The target is the bacterial growth inhibitor PemK.

Target sequence: MNRGQLLIAVLSGDFGKPRPAVLVQSSALFDAESLLICPMTSEVETASRFRPLIHPTALNGLQEPSVIMTEKVTAVPRRRCRERIGELTPEQIEDLDTALMFVLGLD

Starting nanobody (VHH), numbered sequentially along the chain: QVQLQESGGGLVQAGGSLRLSCAASGSITDDNWVGWYRQAPGKQREFVAISFGDSPYYAGSVKGRFTISRDNAKNTVYLQMNSLEPEDTAVYYCNVVKGSNDYWGQGTQVTVSA

Modelled complex:
């Protein structure tokens, strides 16, 4: 498991249907019972400084333009994550990192 | 231990339909992922459809043509395949995830002729 991989995940609450999510945890946490992820949505009109717009690529496996909802970063049990569909490009990881630093007040 | 047995494969002309079934030897609940995967000759196995509870997620190539469903009372998973194309020709595998364990069937051949 690597940071920047896209998984299909079912989150608690309002995100209870399978959707793409981005793995954002350090590789040092690969044995954890939970995965730290950011969910994605195809509601691309909600793109913002903390919601990077990610276009489909052959590498990332997205079916449609989507935004990463970095303000909704959360831990989910491994059993709620399925199918690895791809991974972000290095440029998309830079966008993710910038958004996370903003959301977490680290910039 | 869960054993899975697929059925319903066969030969069909392009534009036709098939319904695959997957009988499980143990219980399936809404907390179990279920899915269908396929492997064409010379290619890697690819995901077709997965479902958690009643909520599915489809591969882009089959979205709108295929429907995954399940009947937990009968411990059975289904794949309805409509508007079949020759590119859908593959061995189709059923998958059930219980806890951290993956269970796979032996596969059923689907052949779509032009």
């Amino acid at each position: 498991m690597n940071r920047g991989q896209l998984l299909i995940a079912v989150l608690s609450g309002d995100f209870g249907k399978p959707r793409p999510a981005v793995l954002v945890q350090s590789s040092a946490l690969f044995d954890a019972e939970s995965l730290l992820i950011c969910p994605m949505t195809s509601e691309v009109e909600t793109a913002s400084r903390f919601r990077p717009l990610i276009h489909p690529t052959a590498l990332n496996g997205l079916q449609e333009p989507s935004v990463i909802m970095t303000e909704k970063v959360t831990a989910v049990p491994r059993r709620r994550c399925r199918e690895r569909i791809g991974e972000l490009t290095p440029e998309q990881i830079e966008d993710l990192d910038t958004a996370l630093m903003f959301v977490l007040g680290l910039d | 231990q869960v054993q899975l047995q697929e059925s319903g494969g066969g030969l069909v002309q392009a534009g036709g339909s098939l319904r695959l079934s997957c009988a499980a030897s143990g219980s399936i609940t809404d907390d179990n992922w279920v899915g269908w995967y396929r492997q064409a000759p010379g290619k890697q196995r690819e995901f077709v459809a997965i479902s958690f509870g009643d909520s599915p997620y489809y591969a882009g190539s089959v979205k709108g043509r295929f429907t995954i469903s399940r009947d937990n009372a009968k411990n059975t998973v289904y794949l309805q395949m409509n508007s079949l194309e020759p590119e859908d020709t593959a061995v189709y595998y059923c998958n059930v995830v219980k806890g951290s364990n993956d269970y796979w069937g032996q596969g059923t051949q689907v052949t779509v002729s032009a």

All structures and binding effects described here are computed, and none has been measured.

## Variant 1: F52L and D102S

Together, F52L and D102S seem to hurt predicted binding. In CDR2, the binder's F52 rests against target V10 and R80, whereas leucine reaches only V10. In CDR3, D102 forms a salt bridge with target R82, which serine merely grazes. Either loss could be responsible, and the starting design remains the parent.

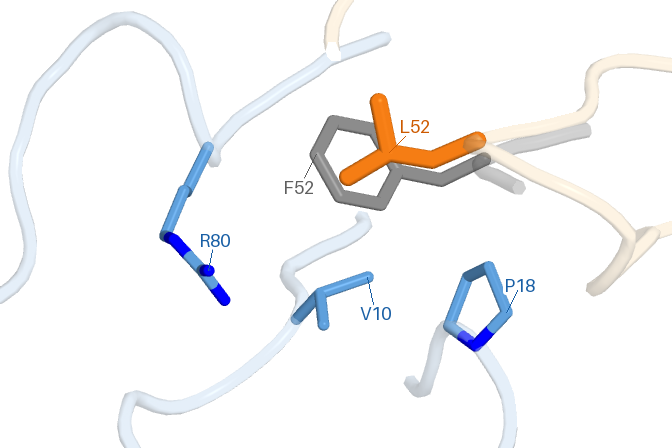
F52L beside target V10, P18 and R80, with the old side chain in gray, the new one in orange and target residues in blue. Dashes in these pictures mark polar contacts in a single prediction; only those that persist from model to model count as bonds in the text.

## Variant 2: I50V

I50V renders the binder less sticky toward the target in the model. The parent's I50, in CDR2, lies against target I8 and R82, but valine holds no lasting contact. Being one carbon shorter, it probably cannot span the gap. Isoleucine stays.

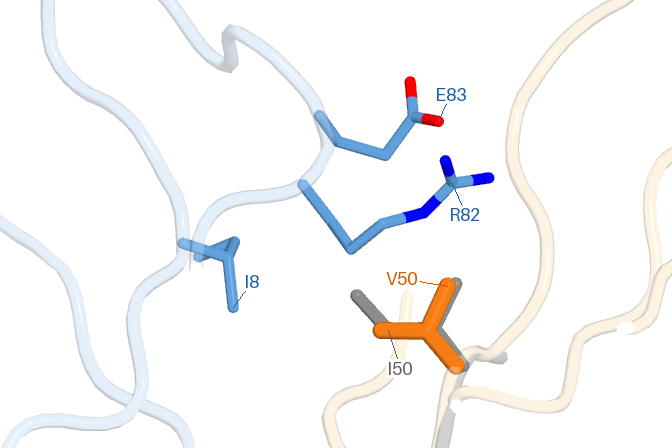
I50V with target I8, R82 and E83.

## Variant 3: S55L

With S55L, the binder is predicted to bind about as tightly as the parent. Serine and leucine at this CDR2 position both meet target K17 and P18, so the added hydrophobic bulk finds no new partner. Framework residue Y37 gains a hydrogen bond to target R82 without evident benefit, and the parent is retained.

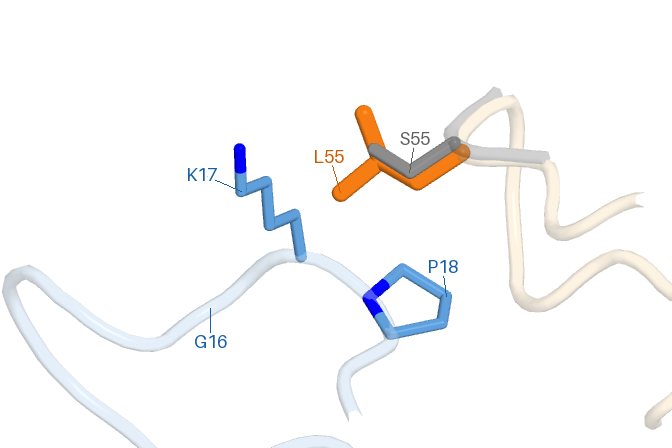
S55L with target G16, K17 and P18.

## Variant 4: D102L

The D102L change seems to hurt predicted binding severely. Leucine cannot reproduce the aspartate's salt bridge to target R82, and a nonpolar group may be ill suited to the space beside that charge. The complex cannot be modelled reliably, however, so the cause is uncertain. The substitution is discarded.

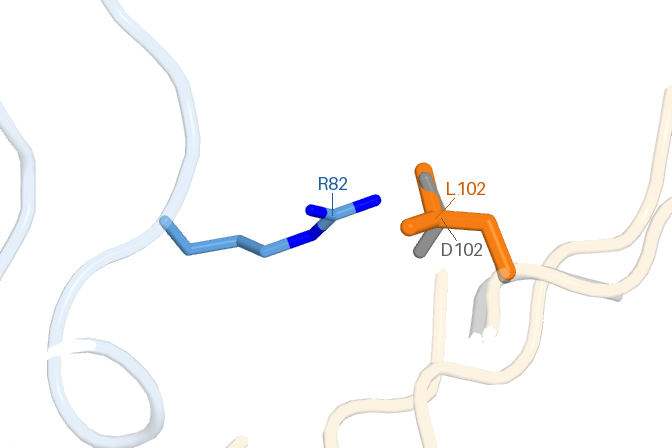
D102L near target R82, with the variant laid onto the parent's pose.

## Variant 5: S55Q and D102E

S55Q and D102E leave the modelled binder about as sticky as before. Glutamine keeps the serine's contacts with target K17 and P18, and glutamate preserves the salt bridge to target R82 despite its extra methylene. Both sites appear to accommodate a longer polar side chain, but neither substitution is carried forward.

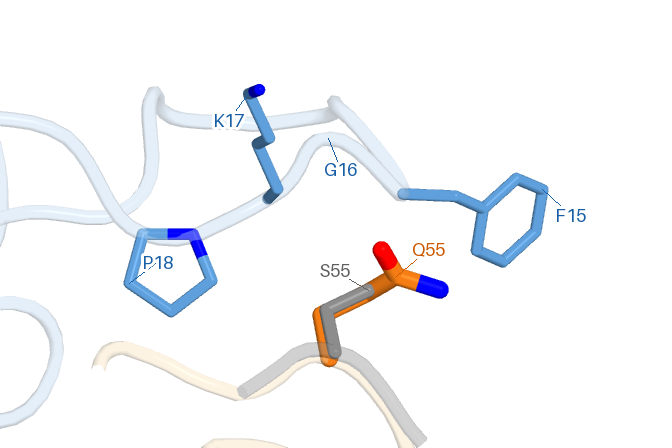
S55Q with target F15, G16, K17 and P18.

## Variant 6: D102G

D102G yields a binder whose predicted affinity roughly matches the parent's. Glycine gives up the salt bridge to target R82 and makes no stable contact in its place, so that bridge is dispensable in this background. The poor result with leucine therefore probably reflects the side chain introduced, beyond the charge removed. The parent keeps D102.

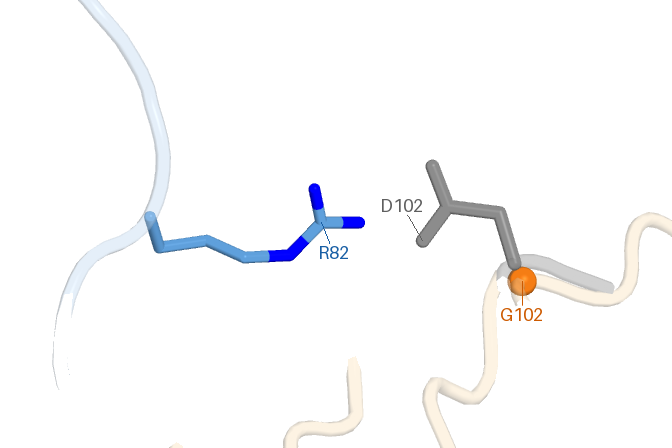
D102G with target R82.

## Variant 7: Y57R

The Y57R change appears to do great harm to predicted binding. The ring of the binder's Y57, in CDR2, sits against target I8 and P20, a nonpolar patch likely to suit a flexible, charged arginine poorly. No dependable binding geometry emerges to confirm this, and the variant is dropped.

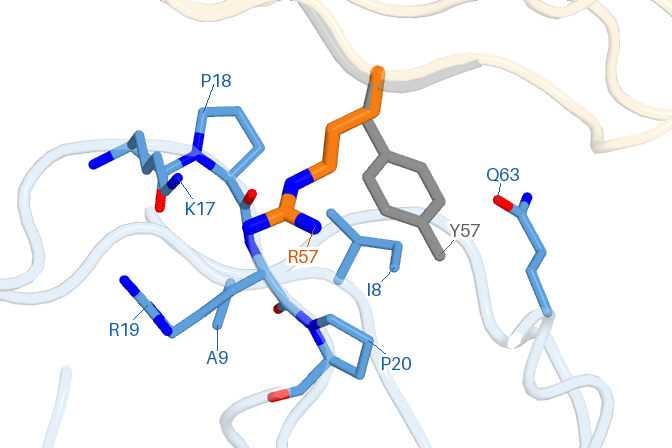
Y57R laid onto the parent's pose, with target I8, A9, K17, P18, R19, P20 and Q63.

## Variant 8: P56N

P56N makes the binder far less sticky in the prediction. The binder's P56 has no persistent contact with the target, and the variant's placement is uncertain, so contacts do not explain the loss. Proline restricts the backbone and may hold CDR2 in a shape that presents the neighboring Y57. It remains in the parent.

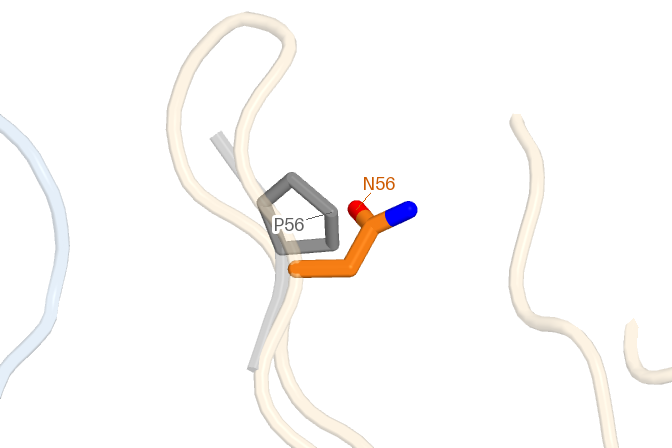
P56N, with no target residue close enough to be drawn.

## Variant 9: S55R

The binder carrying S55R is expected to bind about as tightly as the parent. Arginine retains the serine's contacts with target K17 and P18 and extends to G16. Even a positive charge beside the target's lysine is tolerated, suggesting an exposed, permissive position. The substitution is not adopted.

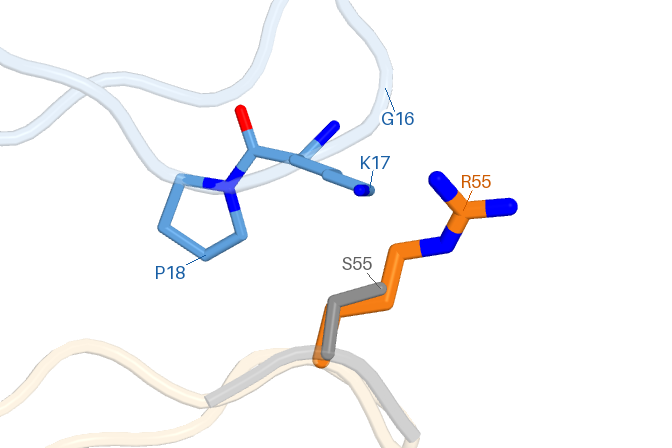
S55R with target G16, K17 and P18.

## Variant 10: S55F and G99E

The S55F and G99E changes seem to help predicted binding. Phenylalanine covers target G16 as well as K17 and P18, although arginine reached the same residues without benefit. In CDR3, G99 only brushes target R79, and glutamate settles on no partner. The flat ring may fit the target loop better, or the added negative charge may complement the nearby arginines at a distance; the two effects cannot be separated. This variant becomes the parent.

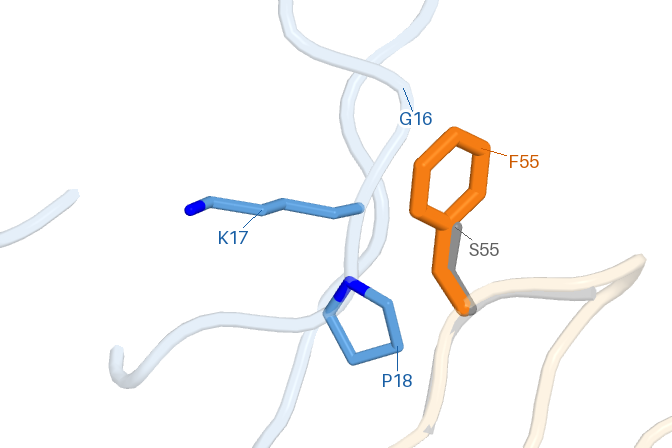
S55F with target G16, K17 and P18.

## Variant 11: V97E

V97E renders the modelled binder stickier toward the target. Like valine, glutamate at this CDR3 position leans on target R82 without forming a salt bridge. The new interactions arise in CDR1, where the binder's D31 gains a backbone hydrogen bond and a salt bridge to target R79. The benefit may thus be indirect, through a small adjustment of the loops and a better charge match to this basic surface. E97 joins F55 and E99 in the new parent.

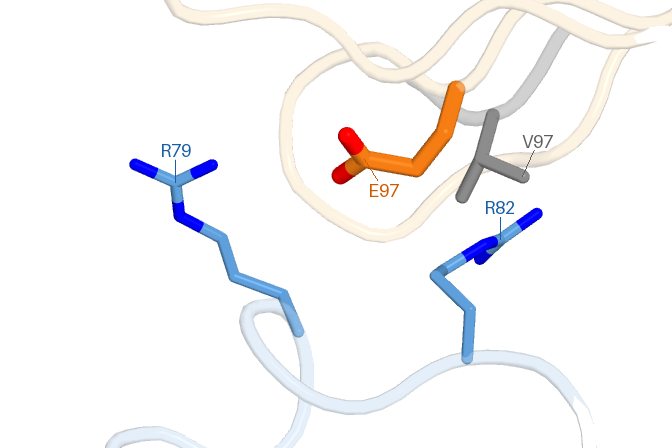
V97E with target R79 and R82.

## Variant 12: W33D and I50Q

Combining W33D with I50Q gives a far looser predicted binder than the parent. In CDR1, W33 lies against target V10, P18, R80 and R82 and hydrogen-bonds to the backbone of R79, while I50 now touches target I8 and E83. The polar replacements remove much nonpolar surface, plausibly explaining why no convincing complex is found. Their individual costs are unknown, and both are rejected.

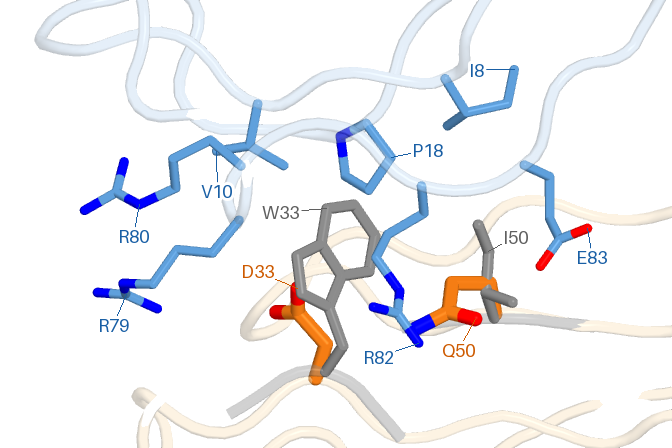
W33D and I50Q laid onto the parent's pose, with target I8, V10, P18, R79, R80, R82 and E83.

## Variant 13: D102L

In the current parent, D102L seems to weaken predicted binding. The salt bridge to target R82 gives way to a glancing contact. The binder's E97 also loses R82, and I50 loses target E83, although Y37 gains a hydrogen bond to R82. Leucine appears to disturb the arrangement around this arginine, and aspartate is kept.

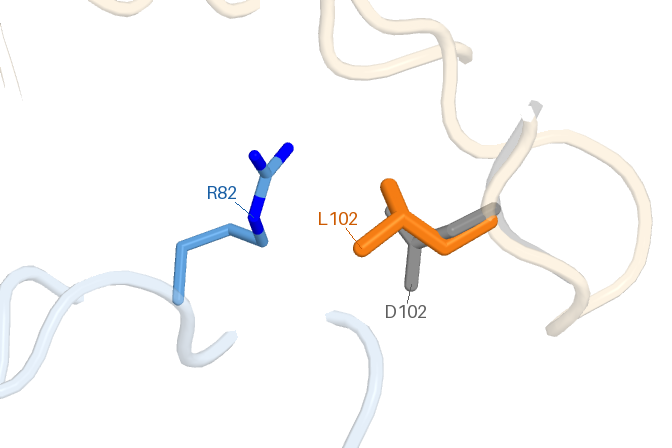
D102L with target R82.

## Variant 14: I50L and S100I

I50L and S100I make the binder much less sticky in the model. Leucine trades the isoleucine's contacts with target I8 and E83 for one with R82. In CDR3, S100 has only a marginal contact with target R79, and isoleucine has no consistent one. Valine at position 50 also lost I8, hinting that shape matters there, but S100I may share the blame. Neither is retained.

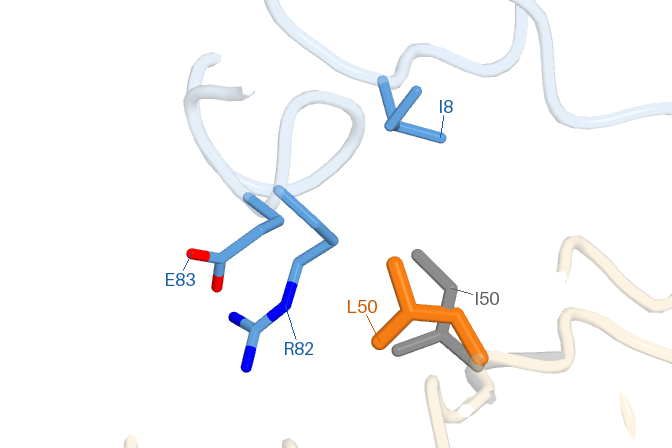
I50L with target I8, R82 and E83.

## Variant 15: F52L

F52L on its own produces a looser predicted binder than the parent. As in variant 1, leucine keeps target V10 but loses R80. An aromatic face can lie along an arginine side chain and attract its positive charge, which a smaller aliphatic group does poorly. That difference probably accounts for the loss, and F52 stays.

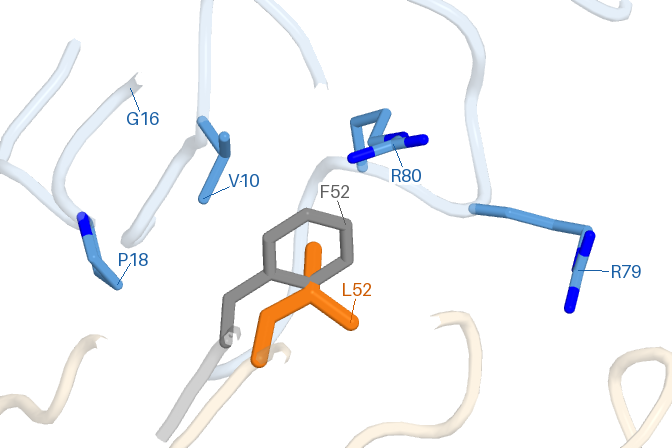
F52L with target V10, G16, P18, R79 and R80.

## Variant 16: W33F and G53E

The W33F and G53E changes seem to hurt predicted binding greatly. Phenylalanine retains target V10, R80 and R82 but no longer reaches P18 and, lacking the indole NH, loses the hydrogen bond to the R79 backbone. The binder's I50 also loses target E83. Neither glycine nor glutamate at CDR2 position 53 steadily engages the target. The visible losses point toward W33F, but replacing glycine could also strain the loop. The parent is unchanged.

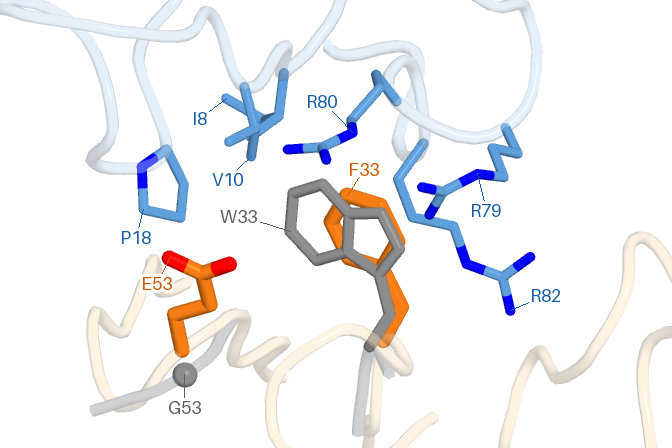
W33F and G53E with target I8, V10, P18, R79, R80 and R82.

## Variant 17: E99G and D102S

E99G and D102S leave the binder far less sticky in the prediction. Position 99 has no stable partner either way, while serine abandons the salt bridge to target R82. That arginine instead gains a salt bridge from the binder's E97, a hydrogen bond from Y37 and a contact from I50. Meanwhile, D31 loses its backbone hydrogen bond to target R79, and I50 loses target E83. The new contacts evidently do not compensate, perhaps because two negative charges are gone. Both acidic residues are kept.

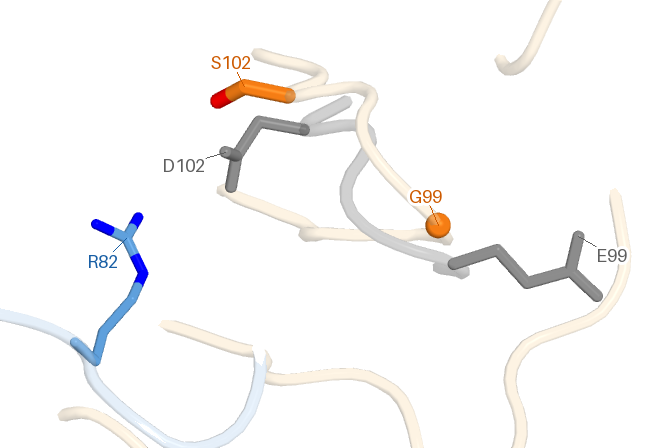
D102S and E99G with target R82.

## Variant 18: D31L

With D31L, the binder is expected to bind far more loosely than the parent. The parent's D31 forms salt bridges with target R79 and R80 and a backbone hydrogen bond to R79, whereas leucine just skims target S42. The binder shifts position, with W33 losing target R80 and I50 losing target E83. The aspartate appears to anchor CDR1 against the paired arginines, and it is retained.

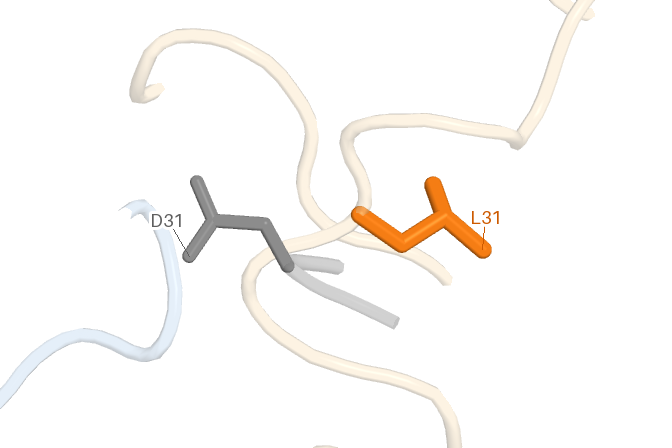
D31L with the parent laid onto the new pose and no target residue close enough to be drawn.

## Variant 19: Y57I

The Y57I change seems to damage predicted binding severely. Isoleucine keeps the tyrosine's contact with target I8 but exchanges P20 for P18. Elsewhere, the binder's F52 gains target G16 and its K63 hydrogen-bonds to target Q63, without rescuing the result. Since arginine also fares badly, this site probably needs a broad ring spanning I8 and P20. The variant is set aside.

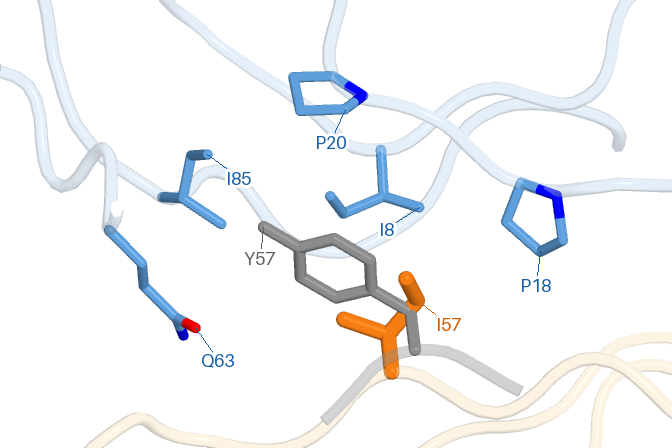
Y57I with target I8, P18, P20, Q63 and I85.

## The final design and what PemK favors

The best design is variant 11, which carries S55F, V97E and G99E. It has a confidently modelled interface and is predicted to bind far better than the starting nanobody.

Final sequence: QVQLQESGGGLVQAGGSLRLSCAASGSITDDNWVGWYRQAPGKQREFVAISFGDFPYYAGSVKGRFTISRDNAKNTVYLQMNSLEPEDTAVYYCNVEKESNDYWGQGTQVTVSA

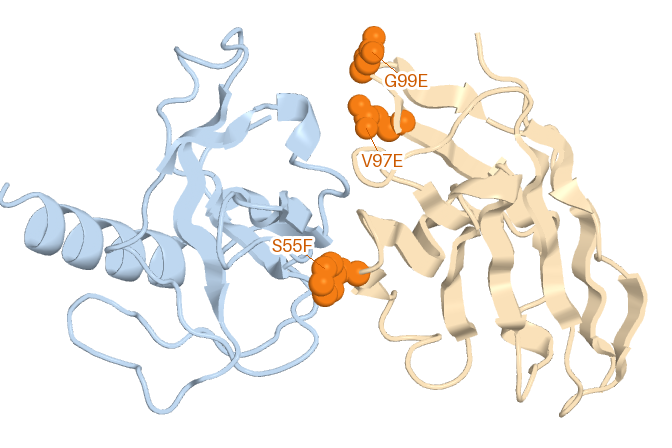
The final complex, with the target in pale blue, the binder in pale orange and the side chains that differ from the start as orange spheres.

The predictions favor aromatic side chains over the target's nonpolar patch and adjoining arginines. W33 covers target V10, P18, R80 and R82, F52 meets V10 and R80, and Y57 spans I8 and P20. Isoleucine at binder position 50 reaches target I8, and proline at 56 probably supports the loop. Position 55 is permissive, although phenylalanine there belongs to an improving pair. The binder's Y37 and F47 against target E83, Y58 against Q63 and N95 against R82 complete the interface but are untested.

Around target R79, R80 and R82, the predictions favor acidic residues: D31 against the first two, E97 and D102 beside the third, and possibly E99 nearby. D102 can give way to glycine in the starting design, so its salt bridge is not always essential. The changes to avoid are leucine at 31 or 102, loss of P56, shortening of I50, and smaller or charged replacements for the aromatics at 33, 52 and 57.